Q: The target is an SCP2 domain-containing protein from Motiliproteus.

Target sequence: MSQIRALFENLESRFKPSASTDLTAVFQYQLKEGEHFHFDINNGQCTLGEGIHESPSVTMKMKFDTLKKLSNGELDGMKALMFGKLKVSGDMMLASRLPHLFPLKR

Starting binder: EDFFEALLRFAEEQLGPEAAEILARAMEVAREKGKPLSKLVEMVRRAIEKAKEKGSKEAGVEALRELLQELREEEEEEEEQ

The two are predicted to dock like this:
Amino acid sequence: MSQIRALFENLESRFKPSASTDLTAVFQYQLKEGEHFHFDINNGQCTLGEGIHESPSVTMKMKFDTLKKLSNGELDGMKALMFGKLKVSGDMMLASRLPHLFPLKR
Amino acid sequence: EDFFEALLRFAEEQLGPEAAEILARAMEVAREKGKPLSKLVEMVRRAIEKAKEKGSKEAGVEALRELLQELREEEEEEEEQ
């Protein structure tokens, strides 16, 4: 539980404002372990929230282990999607921007 | 844009250059018929499943070719996905 929130806080700290110019979107994460988080991105600002947002732009469903591997570069996003580790609903093109919004290294 | 390039690169890596060529044509057909992006993703996923089932990249390429033909015969969508 605290490990899951800590990972999302780490991701939040990696946010690259210049990658979000003129972007307004909510990126919803739903983990199979039953915890949910979202990033509310608004023109260079990123706010981490708990739970399920009322109106997400894109929703990503996965196990926490999958999220860990994606966040540290061990698993490619396209491979995660194609091999069933990641399920995406909503604006799939927005999801493809996540590596630019939250790069592996600060 | 970058998503389509990533999908083509993935198909080539998994199934070879012929698969990428077939997928590129599928992208053109899907655009003409108004099919959603998720349709292309599912086509590639099914091709990979077939290749794994048969133990052959060629089986995956053939599956993708059949799916392209099916896509060509599908009716146009009236709504955007």

The structures and binding effects described here, however plausible, are computed rather than measured.

What happens with the binder swaps F3K and F10I?

A: Both sit on the binder's first helix, where F3 rests against target M78, M92, M93 and S96, and F10 against target M78, K79, M82 and F83. The mutant is expected to be a far weaker binder. It has no reliable bound structure, plausibly because lysine puts a charge among greasy methionines while isoleucine covers less surface than a ring.

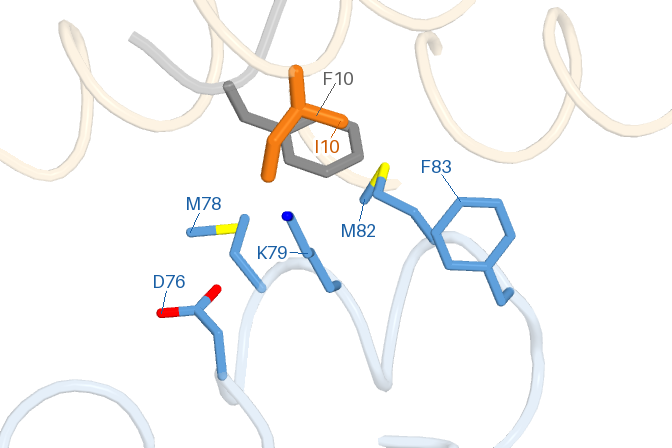
F10I is shown with the old side chain gray, the new one orange, and target D76, M78, K79, M82 and F83 blue. The close-ups each come from a single predicted structure, whose polar contacts are dashed; the description keeps to bonds found in a majority of the models.

Q: What about F3M and F10W, at those same contacts?

A: This pair is expected to reduce affinity sharply, and its placement on the target is uncertain. Both side chains are still hydrophobic, which suggests that shape matters as well as greasiness.

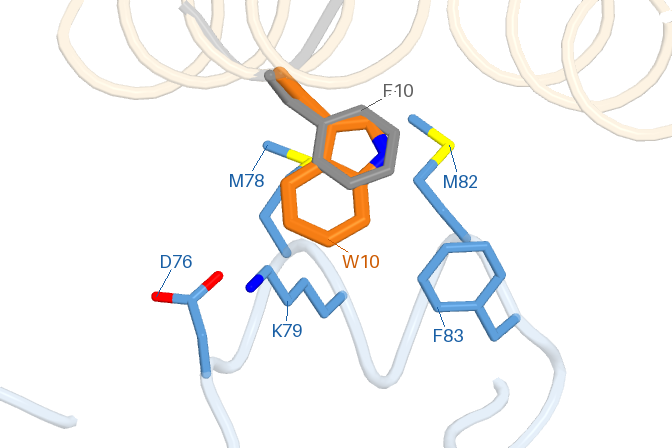
F10W is overlaid on the earlier design's pose, beside target M78, K79, M82 and F83.

Q: How do R45Q and I48L fare on the third helix?

A: R45 hydrogen-bonds to the backbone of target L81 and leans on M82, while I48 only grazes target F83. Together the swaps are expected to enhance affinity, making this mutant the incumbent, the design that further swaps build on. Q45 keeps both of arginine's interactions, and L48 settles against target F83. Closer packing may help, though neither swap is tested alone.

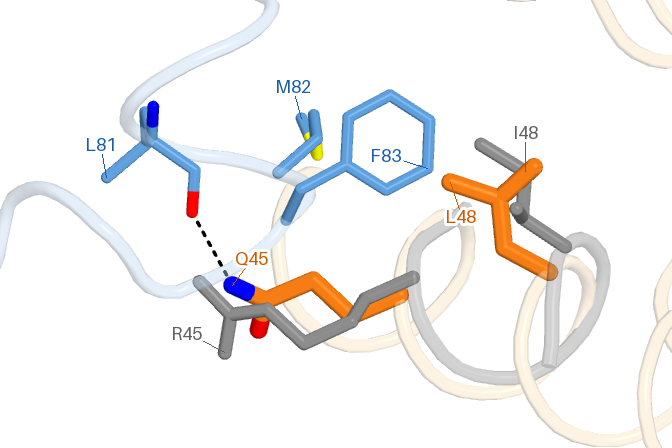
R45Q and I48L appear with target L81, M82 and F83.

Q: And L7I?

A: L7, on the first helix, contacts target M78. The mutant is expected to be a stronger binder and becomes the incumbent. I7 reaches both target M78 and M82, and binder L48 now meets M82 too. Branching nearer the backbone seems to fit these methionines better.

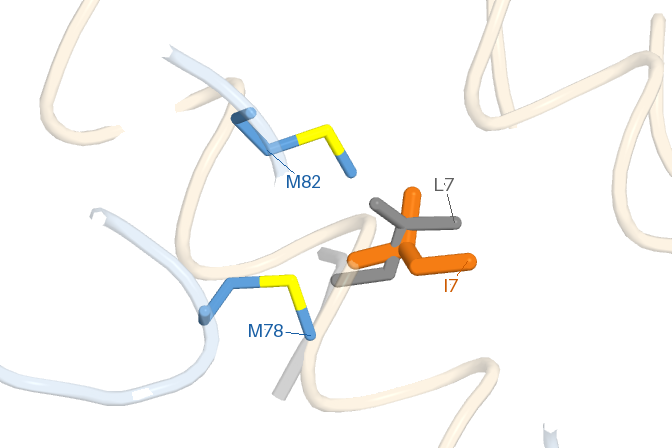
L7I is drawn beside target M78 and M82.

Q: What do F3V and F10M do?

A: F3 still lies against target M78, M92, M93 and S96, and F10 against target M78, K79, M82 and F83. Replacing them is expected to reduce affinity greatly. Binder M10 keeps the same partners, but V3 loses target M78 and M92. Valine is probably too short to span that patch, although losing the ring at position 10 may also cost something.

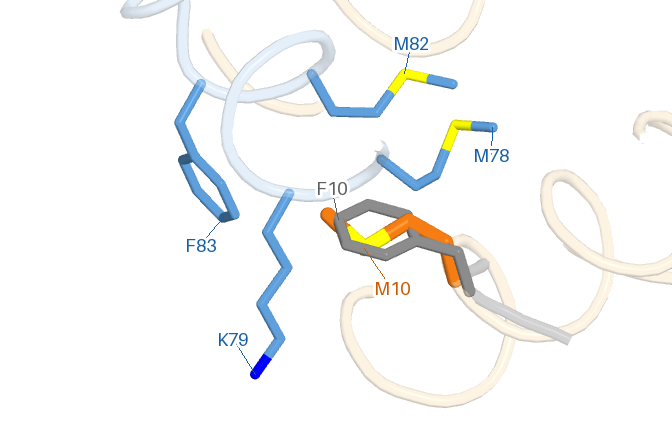
F10M appears with target M78, K79, M82 and F83.

Q: Suppose the incumbent takes V41W and Q45S?

A: On the third helix, V41 touches target L81 and M82, and Q45 bonds to the L81 backbone while contacting M82. A much weaker binder is expected, with no dependable bound arrangement. Tryptophan may crowd a space suited to valine, and serine may be too short for the hydrogen bond.

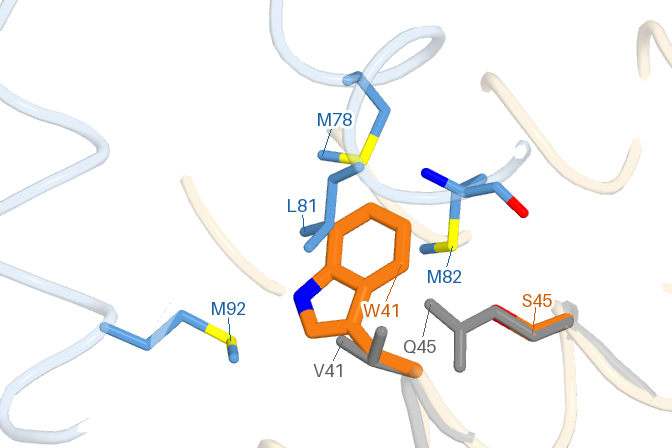
V41W and Q45S are overlaid on the earlier design's pose, near target M78, L81, M82 and M92.

Q: How about F10W with L48F?

A: F10 covers target M78, K79, M82 and F83, sharing the last two with binder L48. These swaps are expected to reduce affinity steeply. The new contacts cannot be assigned with confidence, but two enlarged side chains could be competing for one surface.

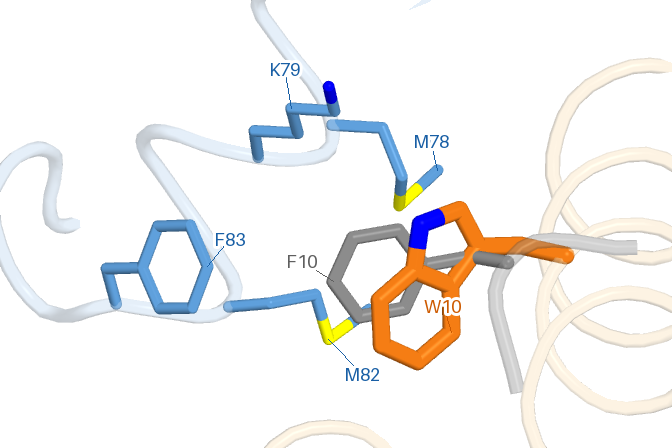
F10W is shown near target M78, K79, M82 and F83.

Q: And A6V with L48W?

A: A6, on the first helix, just brushes target M78, and L48 rests on target M82 and F83. The result is expected to be a far weaker binder, without a well-defined complex. Extra bulk at either site might hold the helices off the target.

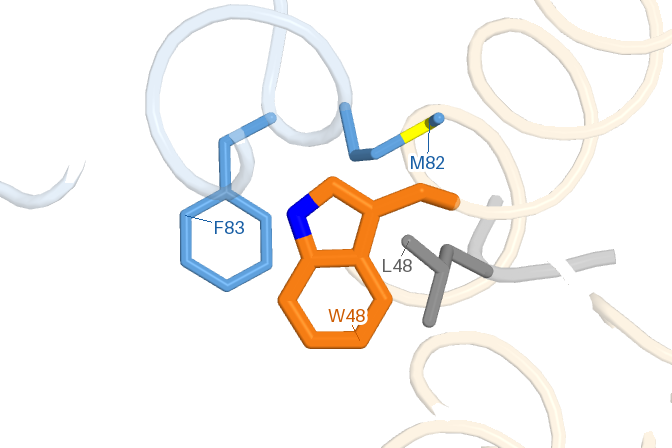
L48W is drawn with target M82 and F83.

Q: What comes of E1R and L48A?

A: E1, in a loop at the binder's start, has no lasting target contact, whereas L48 meets target M82 and F83. The pair is expected to reduce affinity. R1 finds no stable partner and A48 only skims target F83, so lost hydrophobic packing is the likelier cause.

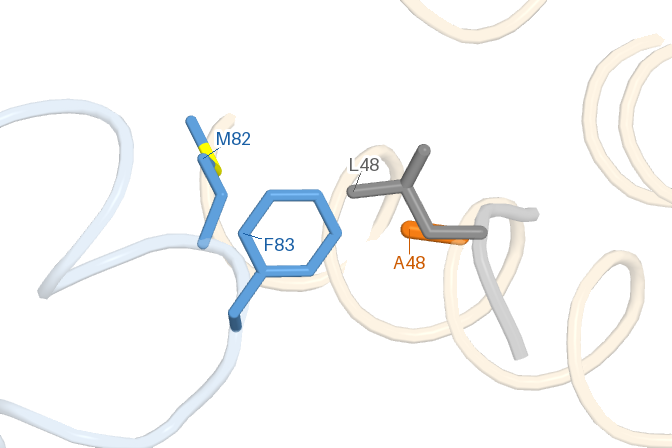
L48A appears beside target M82 and F83.

Q: What if the swaps are Q45M and L48M?

A: Q45 bonds to the backbone of target L81, L48 touches target F83, and both contact M82. This mutant is expected to be a much weaker binder, and its docking is unresolved. Methionine's side chain cannot donate glutamine's hydrogen bond, which may account for part of the loss.

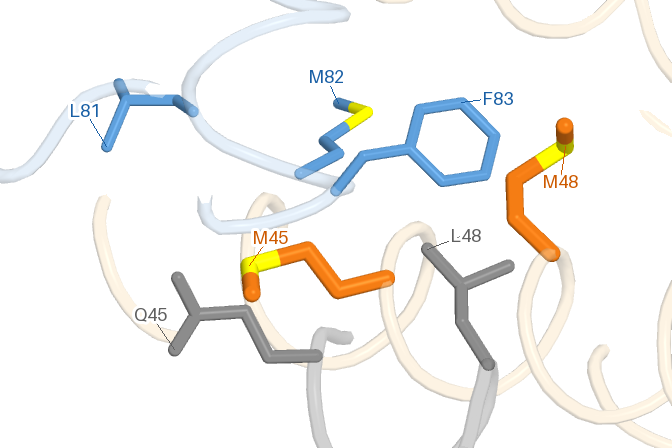
Q45M and L48M are shown with target L81, M82 and F83.

Q: What does L67S do?

A: L67, on the fourth helix, makes no consistent contact with the target. Predicted affinity stays about the same, and the incumbent is retained. S67 does not engage the target either, which probably explains the indifference.

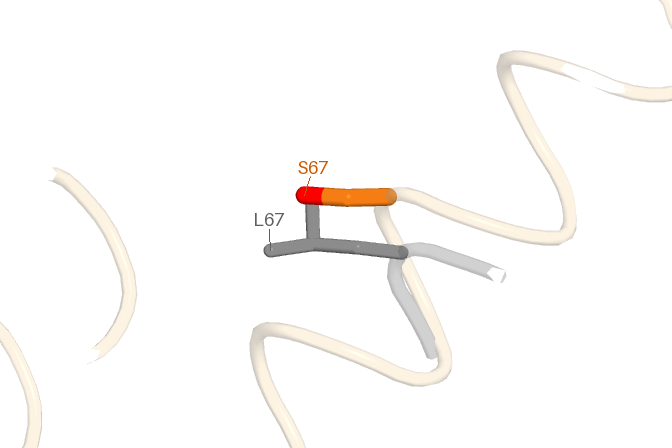
L67S is shown with no target residue near enough to draw.

Q: How do F10K and Q45Y fare?

A: F10 lies across target M78, K79, M82 and F83, while Q45 contacts target M82 and bonds to the L81 backbone. The swaps are expected to reduce affinity severely, leaving no trustworthy bound structure. Lysine would bring positive charge to a largely hydrophobic patch beside target K79, and a rigid tyrosine may miss glutamine's bonding geometry.

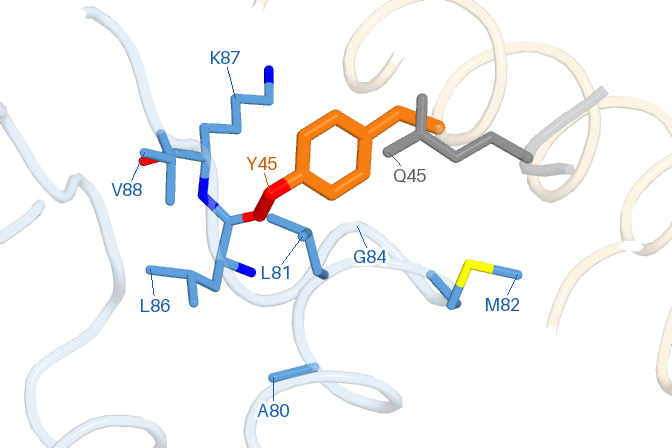
Q45Y appears among target residues including L81, M82, G84 and L86.

Q: What about R31Q and L64F?

A: Neither R31, on the second helix, nor L64, on the fourth, holds a target contact. The mutant is expected to be a stronger binder and takes over as incumbent. The new residues also make no lasting contact, but the interface shifts. Binder F4 gains target M93, and Q45 adds a hydrogen bond to the backbone of target M82. Meanwhile, binder F3 loses target S96, and L48 loses its packing against target M82 and F83. The helices may have settled differently, but the contacts do not reveal how, or which swap is responsible.

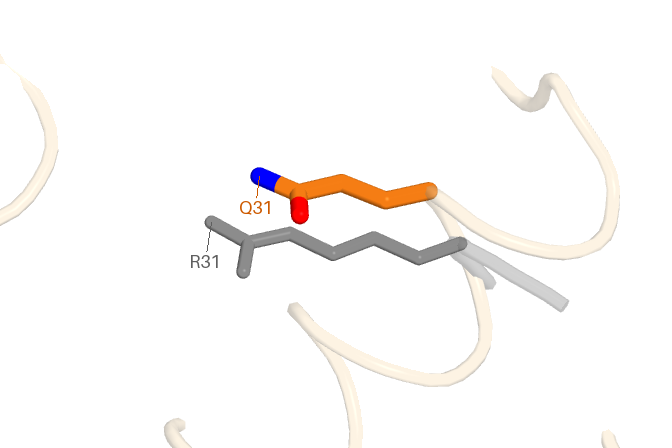
R31Q is shown with no target residue close enough to include.

Q: What is the effect of I7L in this incumbent?

A: I7 touches target M78 and M82. Restoring leucine is expected to reduce affinity greatly. L7 keeps only M78, and binder Q45 loses its bond to the target M82 backbone. Since the two side chains are isomers, this lone swap points to shape rather than size.

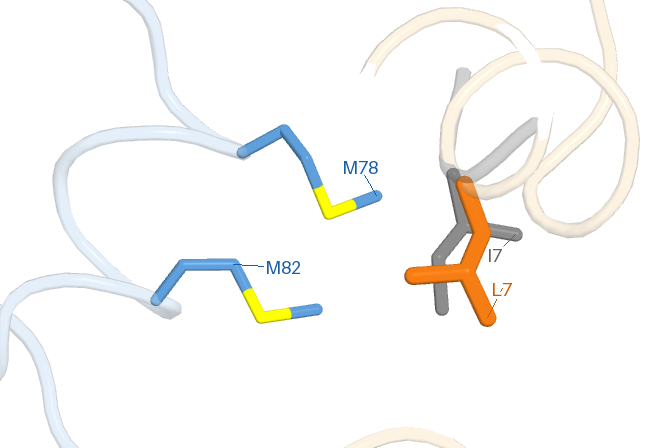
I7L is drawn beside target M78 and M82.

Q: And A6K with I7T?

A: A6 now sits against target M78, and I7 against target M78 and M82. A weaker binder is expected. K6 and T7 only graze those partners, and Q45 loses its bond to target M82, although binder L48 regains target F83. Threonine branches like isoleucine but is smaller and polar, so it may cover methionines poorly. The lysine could also contribute.

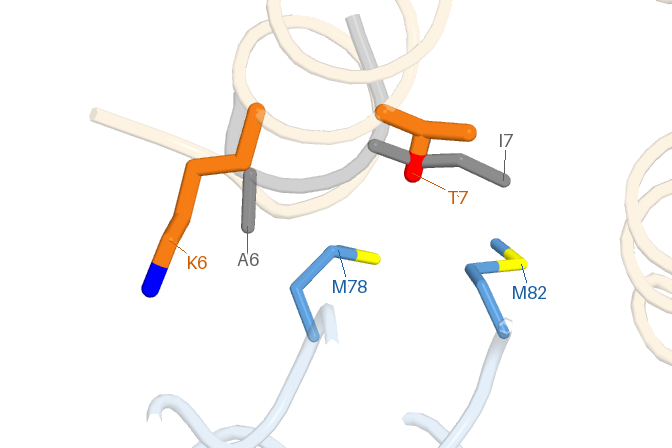
I7T and A6K appear with target M78 and M82.

Q: What happens when I7L comes with L37E?

A: I7 contacts target M78 and M82, and L37, on the third helix, contacts target M93. The combination is expected to reduce affinity, so the incumbent stays. Here L7 reaches both M78 and M82, and E37 still meets M93. Keeping M82 might be why the predicted loss is smaller than with I7L alone, but the contacts do not explain the loss itself, and glutamate's own effect is unclear.

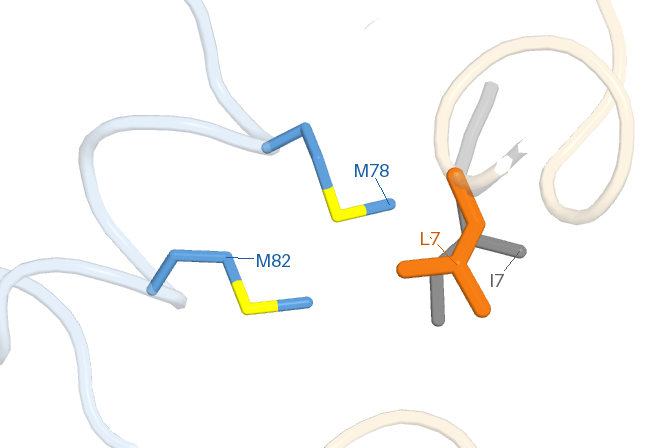
I7L is shown near target M78 and M82.

Q: Which design comes out best overall?

A: The one carrying L7I, R31Q, R45Q, I48L and L64F, which is expected to be a far stronger binder than the start.

Final sequence: EDFFEAILRFAEEQLGPEAAEILARAMEVAQEKGKPLSKLVEMVQRALEKAKEKGSKEAGVEAFRELLQELREEEEEEEEQ

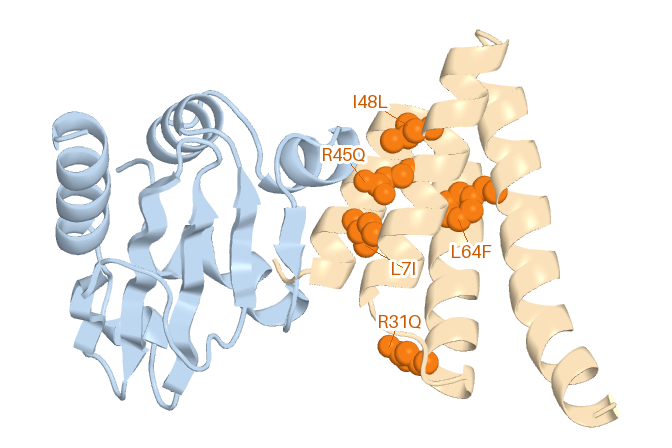
The final complex shows the target in pale blue and the binder in pale orange, with side chains that differ from the start as orange spheres.

Q: What does this target want from a binder?

A: The predictions favor closely fitted hydrophobic side chains over the target's methionines M78, M82, M92 and M93. On the binder's first helix, that means phenylalanines at 3 and 10, though neither is swapped alone, and isoleucine at 7, the best-isolated preference. A small A6 and an aromatic F4 add to that surface.

On the third helix, L37 meets target M93, and the compact V41 and V44 rest on target M82. Glutamine is favored at 45, where it hydrogen-bonds to the backbone of target L81 and M82. Leucine is retained at 48, although it no longer packs against the target in the final model.

The predictions argue against charged or smaller residues at 3 and 10, leucine or threonine at 7, bulkier rings at 10, 41 and 48, and giving up the amide at 45, with the caution that most of this evidence comes from paired swaps. They also suggest that positions away from the interface deserve attention, since swaps there can shift how the contacting helices meet the target.